A minibinder against an ArsR family regulator

A phenylalanine in the first helix of the target lies amid a patch of nonpolar side chains, with charged residues at its margins. The target is an ArsR family transcriptional regulator from Thermodesulfobacteriota, and the binder has 71 residues. All structures and binding effects described here are computed, not measured.

Target sequence: METLAFFFKALADPTRLRILRCLTHGELCVCDIMAALDMPQSTVSRHLATLRHAGLVAGRRGGKWMYYRLAEQDSHLAGSVAEMLTGPGSPLHDFPEARGDESRLRHHFETKDAAKCD

Starting binder: RRERIEELLRRLPGPDSARFFAGMFRWMKAFLRRLFASKGIELSDSEIEEKGEEILELVLESMIEDREAAQ

A model of the two together, with the target as the first chain:
Amino acid sequence: METLAFFFKALADPTRLRILRCLTHGELCVCDIMAALDMPQSTVSRHLATLRHAGLVAGRRGGKWMYYRLAEQDSHLAGSVAEMLTGPGSPLHDFPEARGDESRLRHHFETKDAAKCD
Amino acid sequence: RRERIEELLRRLPGPDSARFFAGMFRWMKAFLRRLFASKGIELSDSEIEEKGEEILELVLESMIEDREAAQ
Repeated sequence: METLAFFFKALADPTRLRILRCLTHGELCVCDIMAALDMPQSTVSRHLATLRHAGLVAGRRGGKWMYYRLAEQDSHLAGSVAEMLTGPGSPLHDFPEARGDESRLRHHFETKDAAKCD
Repeated sequence: RRERIEELLRRLPGPDSARFFAGMFRWMKAFLRRLFASKGIELSDSEIEEKGEEILELVLESMIEDREAAQ
């Protein structure tokens, strides 16, 4: 139970769930996440560190920028997290400020300067 | 246990804490059912509820403890 409590504690924050939901679409750099959530880099980076510590995301350096993806797992855990964040049972359905994340991310990529994260 | 959870929720800041954690609890129960099913264990609805409440209480206590330590 304490191992599951640690796992769920990392998920018990609306901002961290919004980050994870964004990552269900693929690997993102910090600037992509900042644009989607409309949040400053310091806030986004702090939450990413918490998620990485809990084993929920993995980071890699891509040139001068850090890129993040959902952590790969041997069980159905990754699929379960992704499904629950985007499906009808999502805790984010009860959190109105998260409703614009997907549109902001899409708009960001549609208008993104190719050199912006580089 | 439910009364303890409700008391812990009242101690968290923010206007939406109870609403957010209600959604989290529903999600947590669905996740636990899938996790145990993947291990060949089918839990009853009452067993899922009890395990979910146990985990939620631990999560909330830990969050409040962290918050109080930072003050």

That phenylalanine is target F8. The binder's second helix lies across it, reaching from target A12 and D94 to S80, while its third helix follows target M1 through K9. Each step mutates the parent sequence, the best binder so far.

The binder with R19T, F21N and L35V is predicted to underperform the parent sequence. In the second helix, R19 gives up its hydrogen bond to the target D94 backbone, and threonine rests on target A12 instead. N21 lacks the phenylalanine's contact with A12, and V35 makes no lasting contact. Any of these changes could contribute.

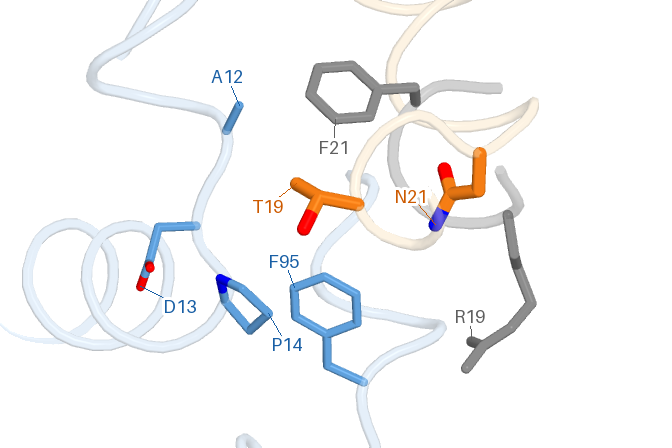
R19T and F21N near target A12, D13, P14 and F95, with old side chains gray, new ones orange and target residues blue. The close-ups each come from a single predicted structure, whose polar contacts are dashed; the text follows the consensus of the predictions, so the two can differ.

The predicted affinity with D16Q, G23Q and A37R improves on the parent. Loop residue D16 sits near target E97, a like charge; glutamine removes that likely repulsion, hydrogen-bonds to the target D94 backbone and meets F95. Q23 adds a side chain that lies against target P91 and hydrogen-bonds to D94. R37 makes no stable contact. All three mutations are carried forward.

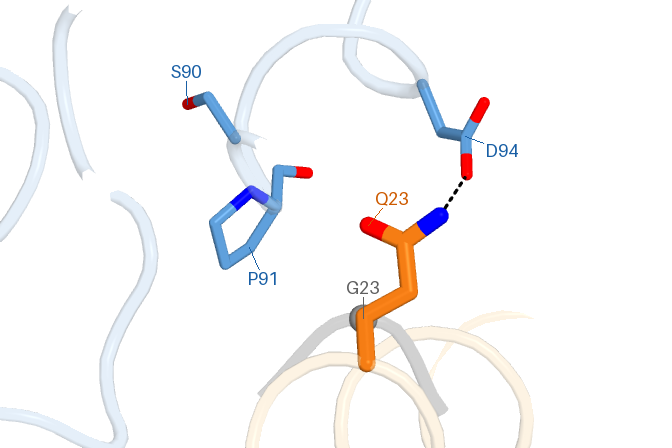
G23Q beside target S90, P91 and D94.

With F20R and E54I, association is predicted to be disfavored relative to the parent. Binder F20 fills a largely nonpolar site formed by target A12, D13, P14, L17, P91 and F95. Arginine trades this packing for a salt bridge to target E97, probably a poor exchange, although I54 gains contact with target M1.

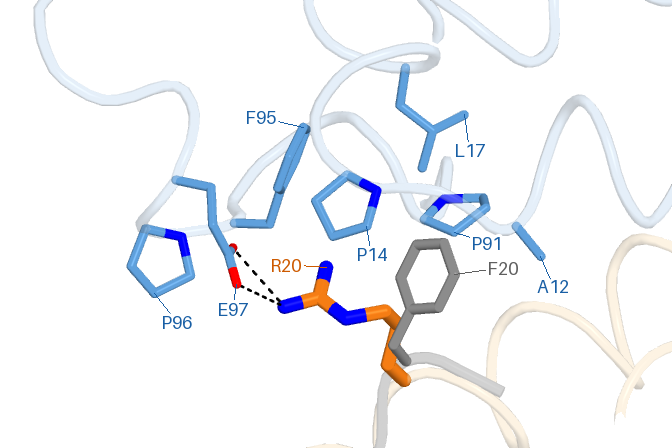
F20R among target A12, P14, L17, F95 and E97.

The variant with W27L, R34A and L58R shows a predicted gain in affinity. Leucine 27 keeps target M84 and adds P91, but leaves F8, L11 and V81. A34 surrenders polar bonds to target S80 and E83, and R58 only grazes target A5. Binder L35 and S38 now reach target L77 and H76, so smaller side chains may let the helix settle differently. This variant becomes the parent.

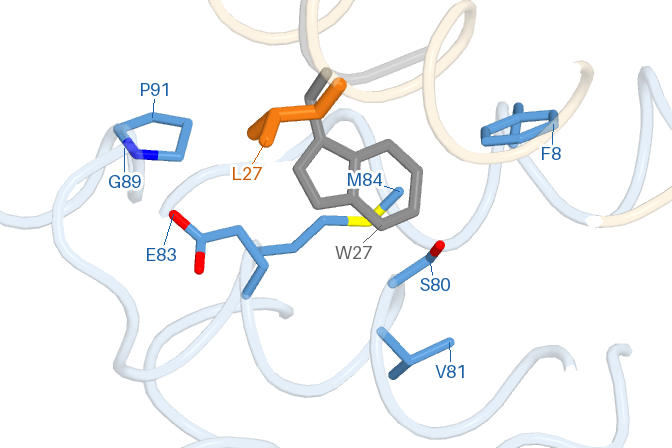
W27L near target F8, V81, M84 and P91.

The binder with M28L, L35M and I55F is predicted to bind far more weakly than the parent. L28 still touches target F8 and adds L4, but M35 loses target L4 and L77. In the third helix, F55 exchanges target A5 for M1. The whole binder shifts, and its F20 leaves target D13, P14 and L17. Side-chain shape may matter here as much as hydrophobicity.

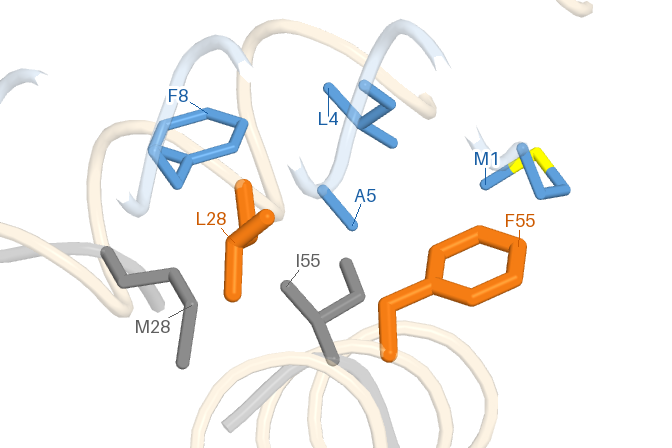
I55F and M28L against target M1, L4, A5 and F8.

Computed affinity declines sharply with R19H, M28I and L35V. Histidine loses the arginine's salt bridge to target D94. I28 retains target F8, while the shorter V35 trades packing on target L4 and L77 for a backbone hydrogen bond to S80. Both new aliphatic residues are beta-branched, which may also strain the helix.

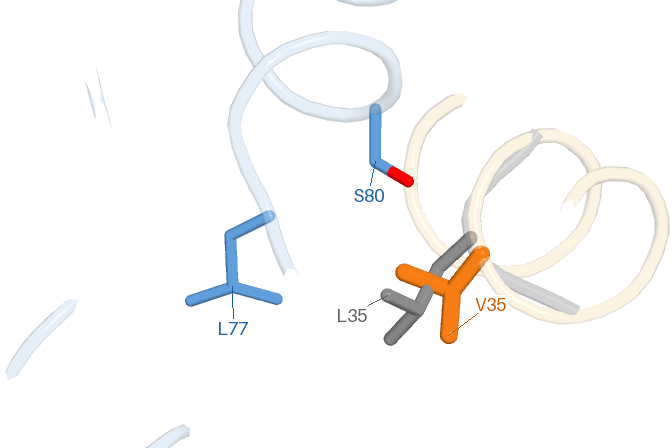
L35V near target L77 and S80.

For the binder carrying F20I, A30V and F31A, modelled association is strongly disfavored. Isoleucine preserves most contacts of F20, and V30 reaches target H76. Alanine 31, however, keeps only target F8 and L77, losing F7, S80 and V81. Removing this central ring is the likeliest cause, though it is not tested alone.

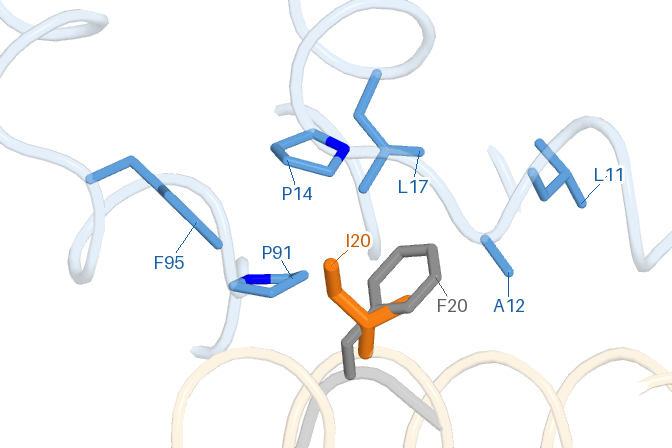
F20I among target A12, P14, L17, P91 and F95.

The variant with M28E, E54D and D66V suffers a large predicted loss in affinity. No reliable bound arrangement emerges, so its contacts are unknown. In the parent, M28 lies against target F8, an unfriendly setting for a carboxylate, and D66 pairs with target K9, which valine cannot do. E54 has no persistent partner.

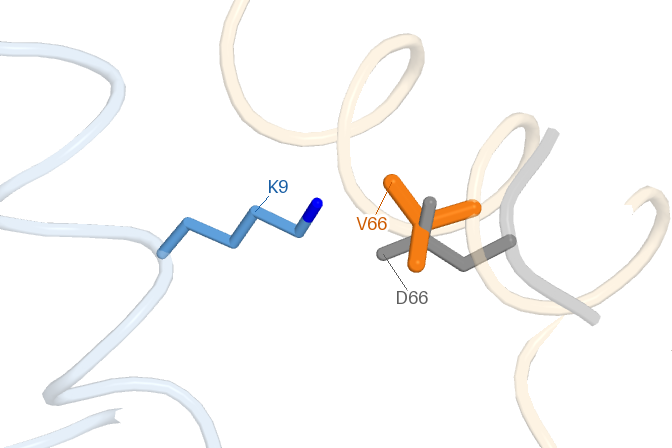
D66V beside target K9, with the variant overlaid on the parent's pose.

The binder with S38L and S62I is expected to fall short of the parent. Leucine 38 touches target H76 as serine does. Isoleucine 62 packs against target F6 and K9 but cannot keep the serine's hydrogen bond to K9, and binder R19 switches its salt bridge from target D94 to E97. The added nonpolar surface apparently does not compensate.

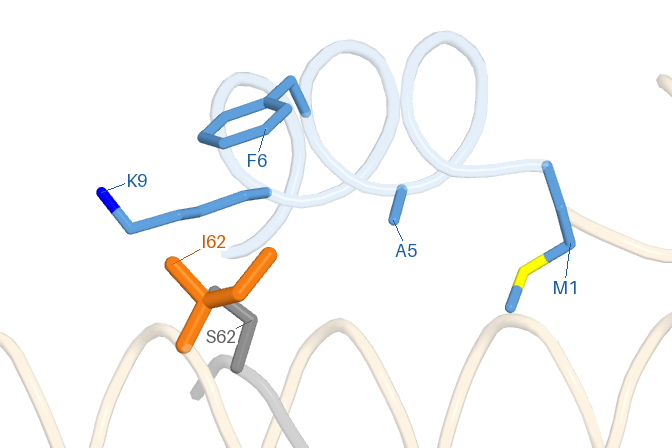
S62I near target A5, F6 and K9.

Predicted affinity drops with Q16L and F31L. L16 replaces a hydrogen bond to target D13 with packing on P14. L31 retains much of the ring's site and adds target M84, but loses F7, while binder L35 slips off target L77. As with alanine, a smaller residue at 31 may fill this site less well.

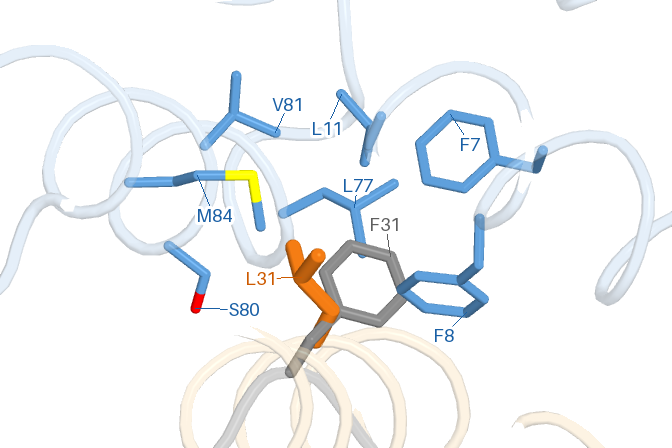
F31L among target F7, F8, L77, S80, V81 and M84.

With M28L, L35F and S38P, association is predicted to be much less favorable. L28 keeps target F8, and F35 leaves target L4 to lie against H76, L77 and S80. P38 still touches target H76, but proline lacks the amide hydrogen that helices use and may distort this one. Binder R19 also loses its salt bridge to target D94.

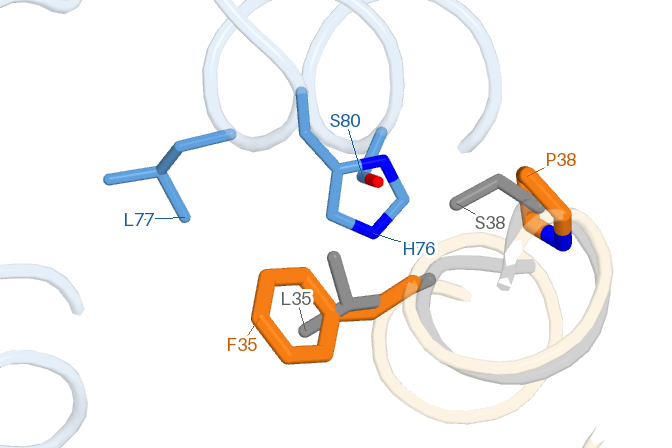
L35F and S38P beside target H76, L77 and S80.

The variant with A30F and I55L gains predicted affinity. Where alanine merely brushes target S80, F30 spreads over E83, M84, G89, S90 and P91. L55 keeps target L4 and A5 and adds M1 and F8. Both mutations extend the packing, plausibly outweighing the lost salt bridge between binder R19 and target D94. Both enter the parent sequence.

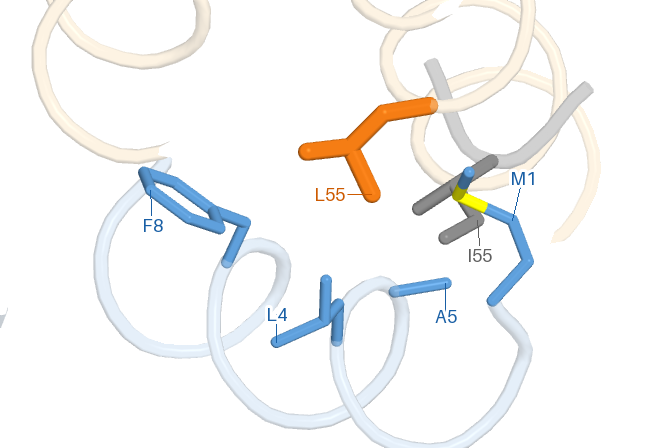
I55L against target M1, L4, A5 and F8.

The binder with E6A, S17G and M63S is predicted to bind less well than the parent. Positions 6, in the first helix, and 17, in the loop, have no regular target contact before or after. M63, in the third helix, rests on target A12, and serine loses that contact.

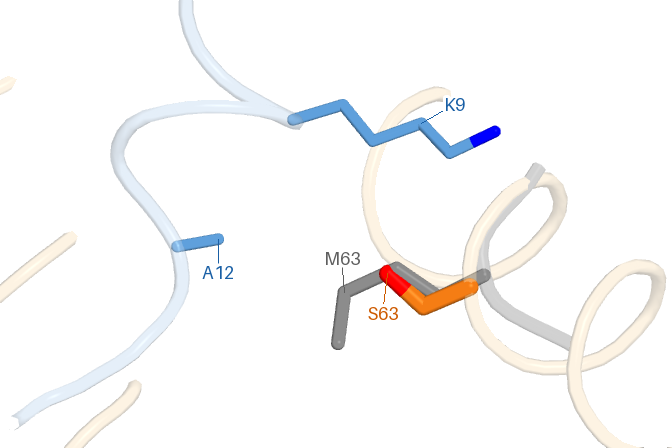
M63S near target K9 and A12.

Modelled affinity declines with R10A, M63S and E65R. Neither position 10 nor 65 engages the target in either form, and S63 again fails to reach target A12. Binder Q23 also loses its hydrogen bond to the target D94 backbone.

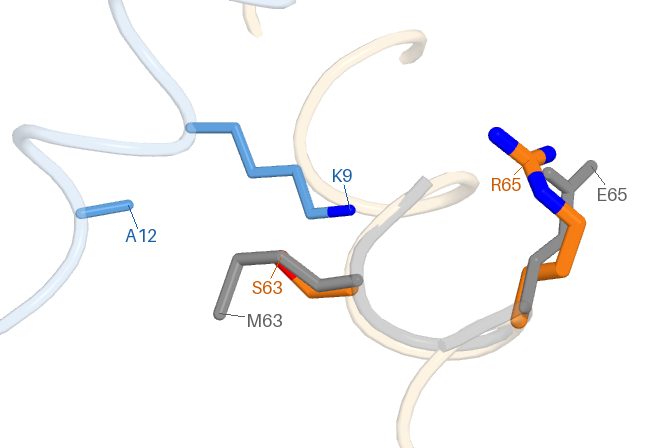
M63S and E65R, with target K9 and A12.

For the binder carrying E53Y and M63S, predicted association is disfavored. Position 53 stays clear of the target, and the A12 contact disappears once more. M63S is never tested alone, but its recurrence with different companions suggests that the long nonpolar methionine is useful.

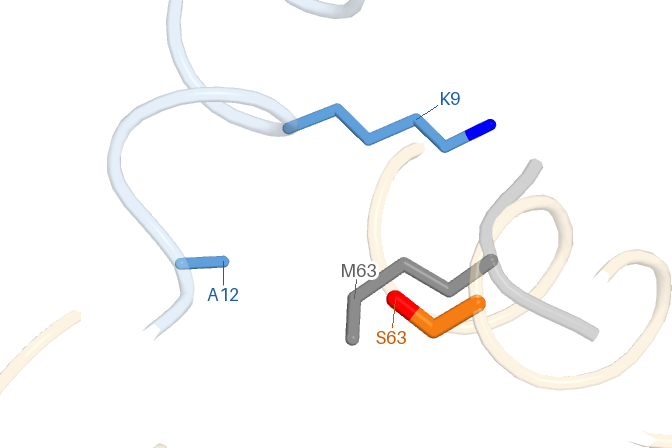
M63S beside target K9 and A12.

The variant with K29M, I41R and R67V shows essentially no change in predicted affinity. None of these positions holds a contact with the target before or after mutation, consistent with their tolerance. The parent is retained.

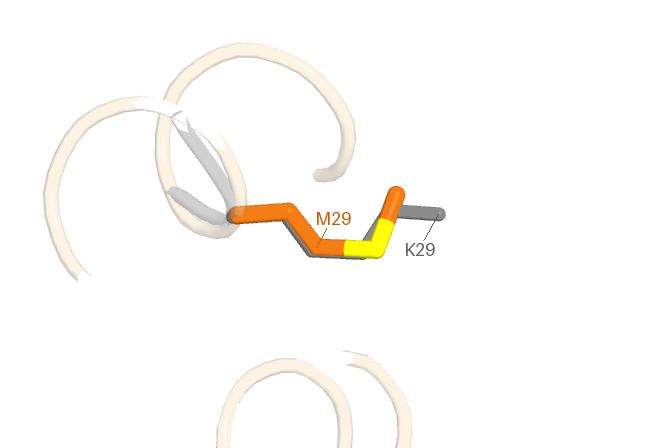
K29M, with no target residue close enough to be drawn.

The best design carries D16Q, G23Q, W27L, A30F, R34A, A37R, I55L and L58R. It is predicted to bind far better than the starting binder, with a confidently modelled interface.

Final binder: RRERIEELLRRLPGPQSARFFAQMFRLMKFFLRALFRSKGIELSDSEIEEKGEELLERVLESMIEDREAAQ

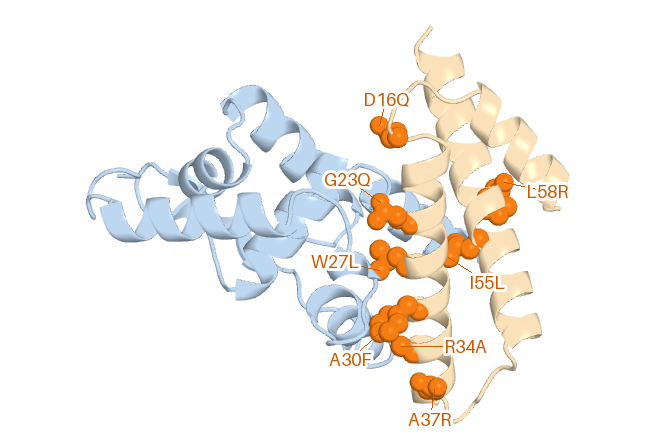
The final complex, with the target pale blue, the binder pale orange and side chains that differ from the start as orange spheres.

The predictions favor a well-fitted nonpolar core. Binder M24, M28, F31, L55 and V59 surround target F8; F20 covers target P14, L17 and F95; L27 and F30 cover target M84 and P91; and M63 meets target A12. Phenylalanine appears to suit positions 20, 30 and 31, and leucine 27 and 55. At the margins, polar partners are favored: binder Q23 and R26 for target D94, S62 and D66 for target K9, and R58 for target E2.

The predictions argue against an acid at binder position 16, charge at 20 or 28, smaller residues at 31 or 63, and proline at 38. Every variant replacing M28 or L35 also fares worse, even with nonpolar substitutes. Because mutations always come in groups, each of these preferences remains an inference.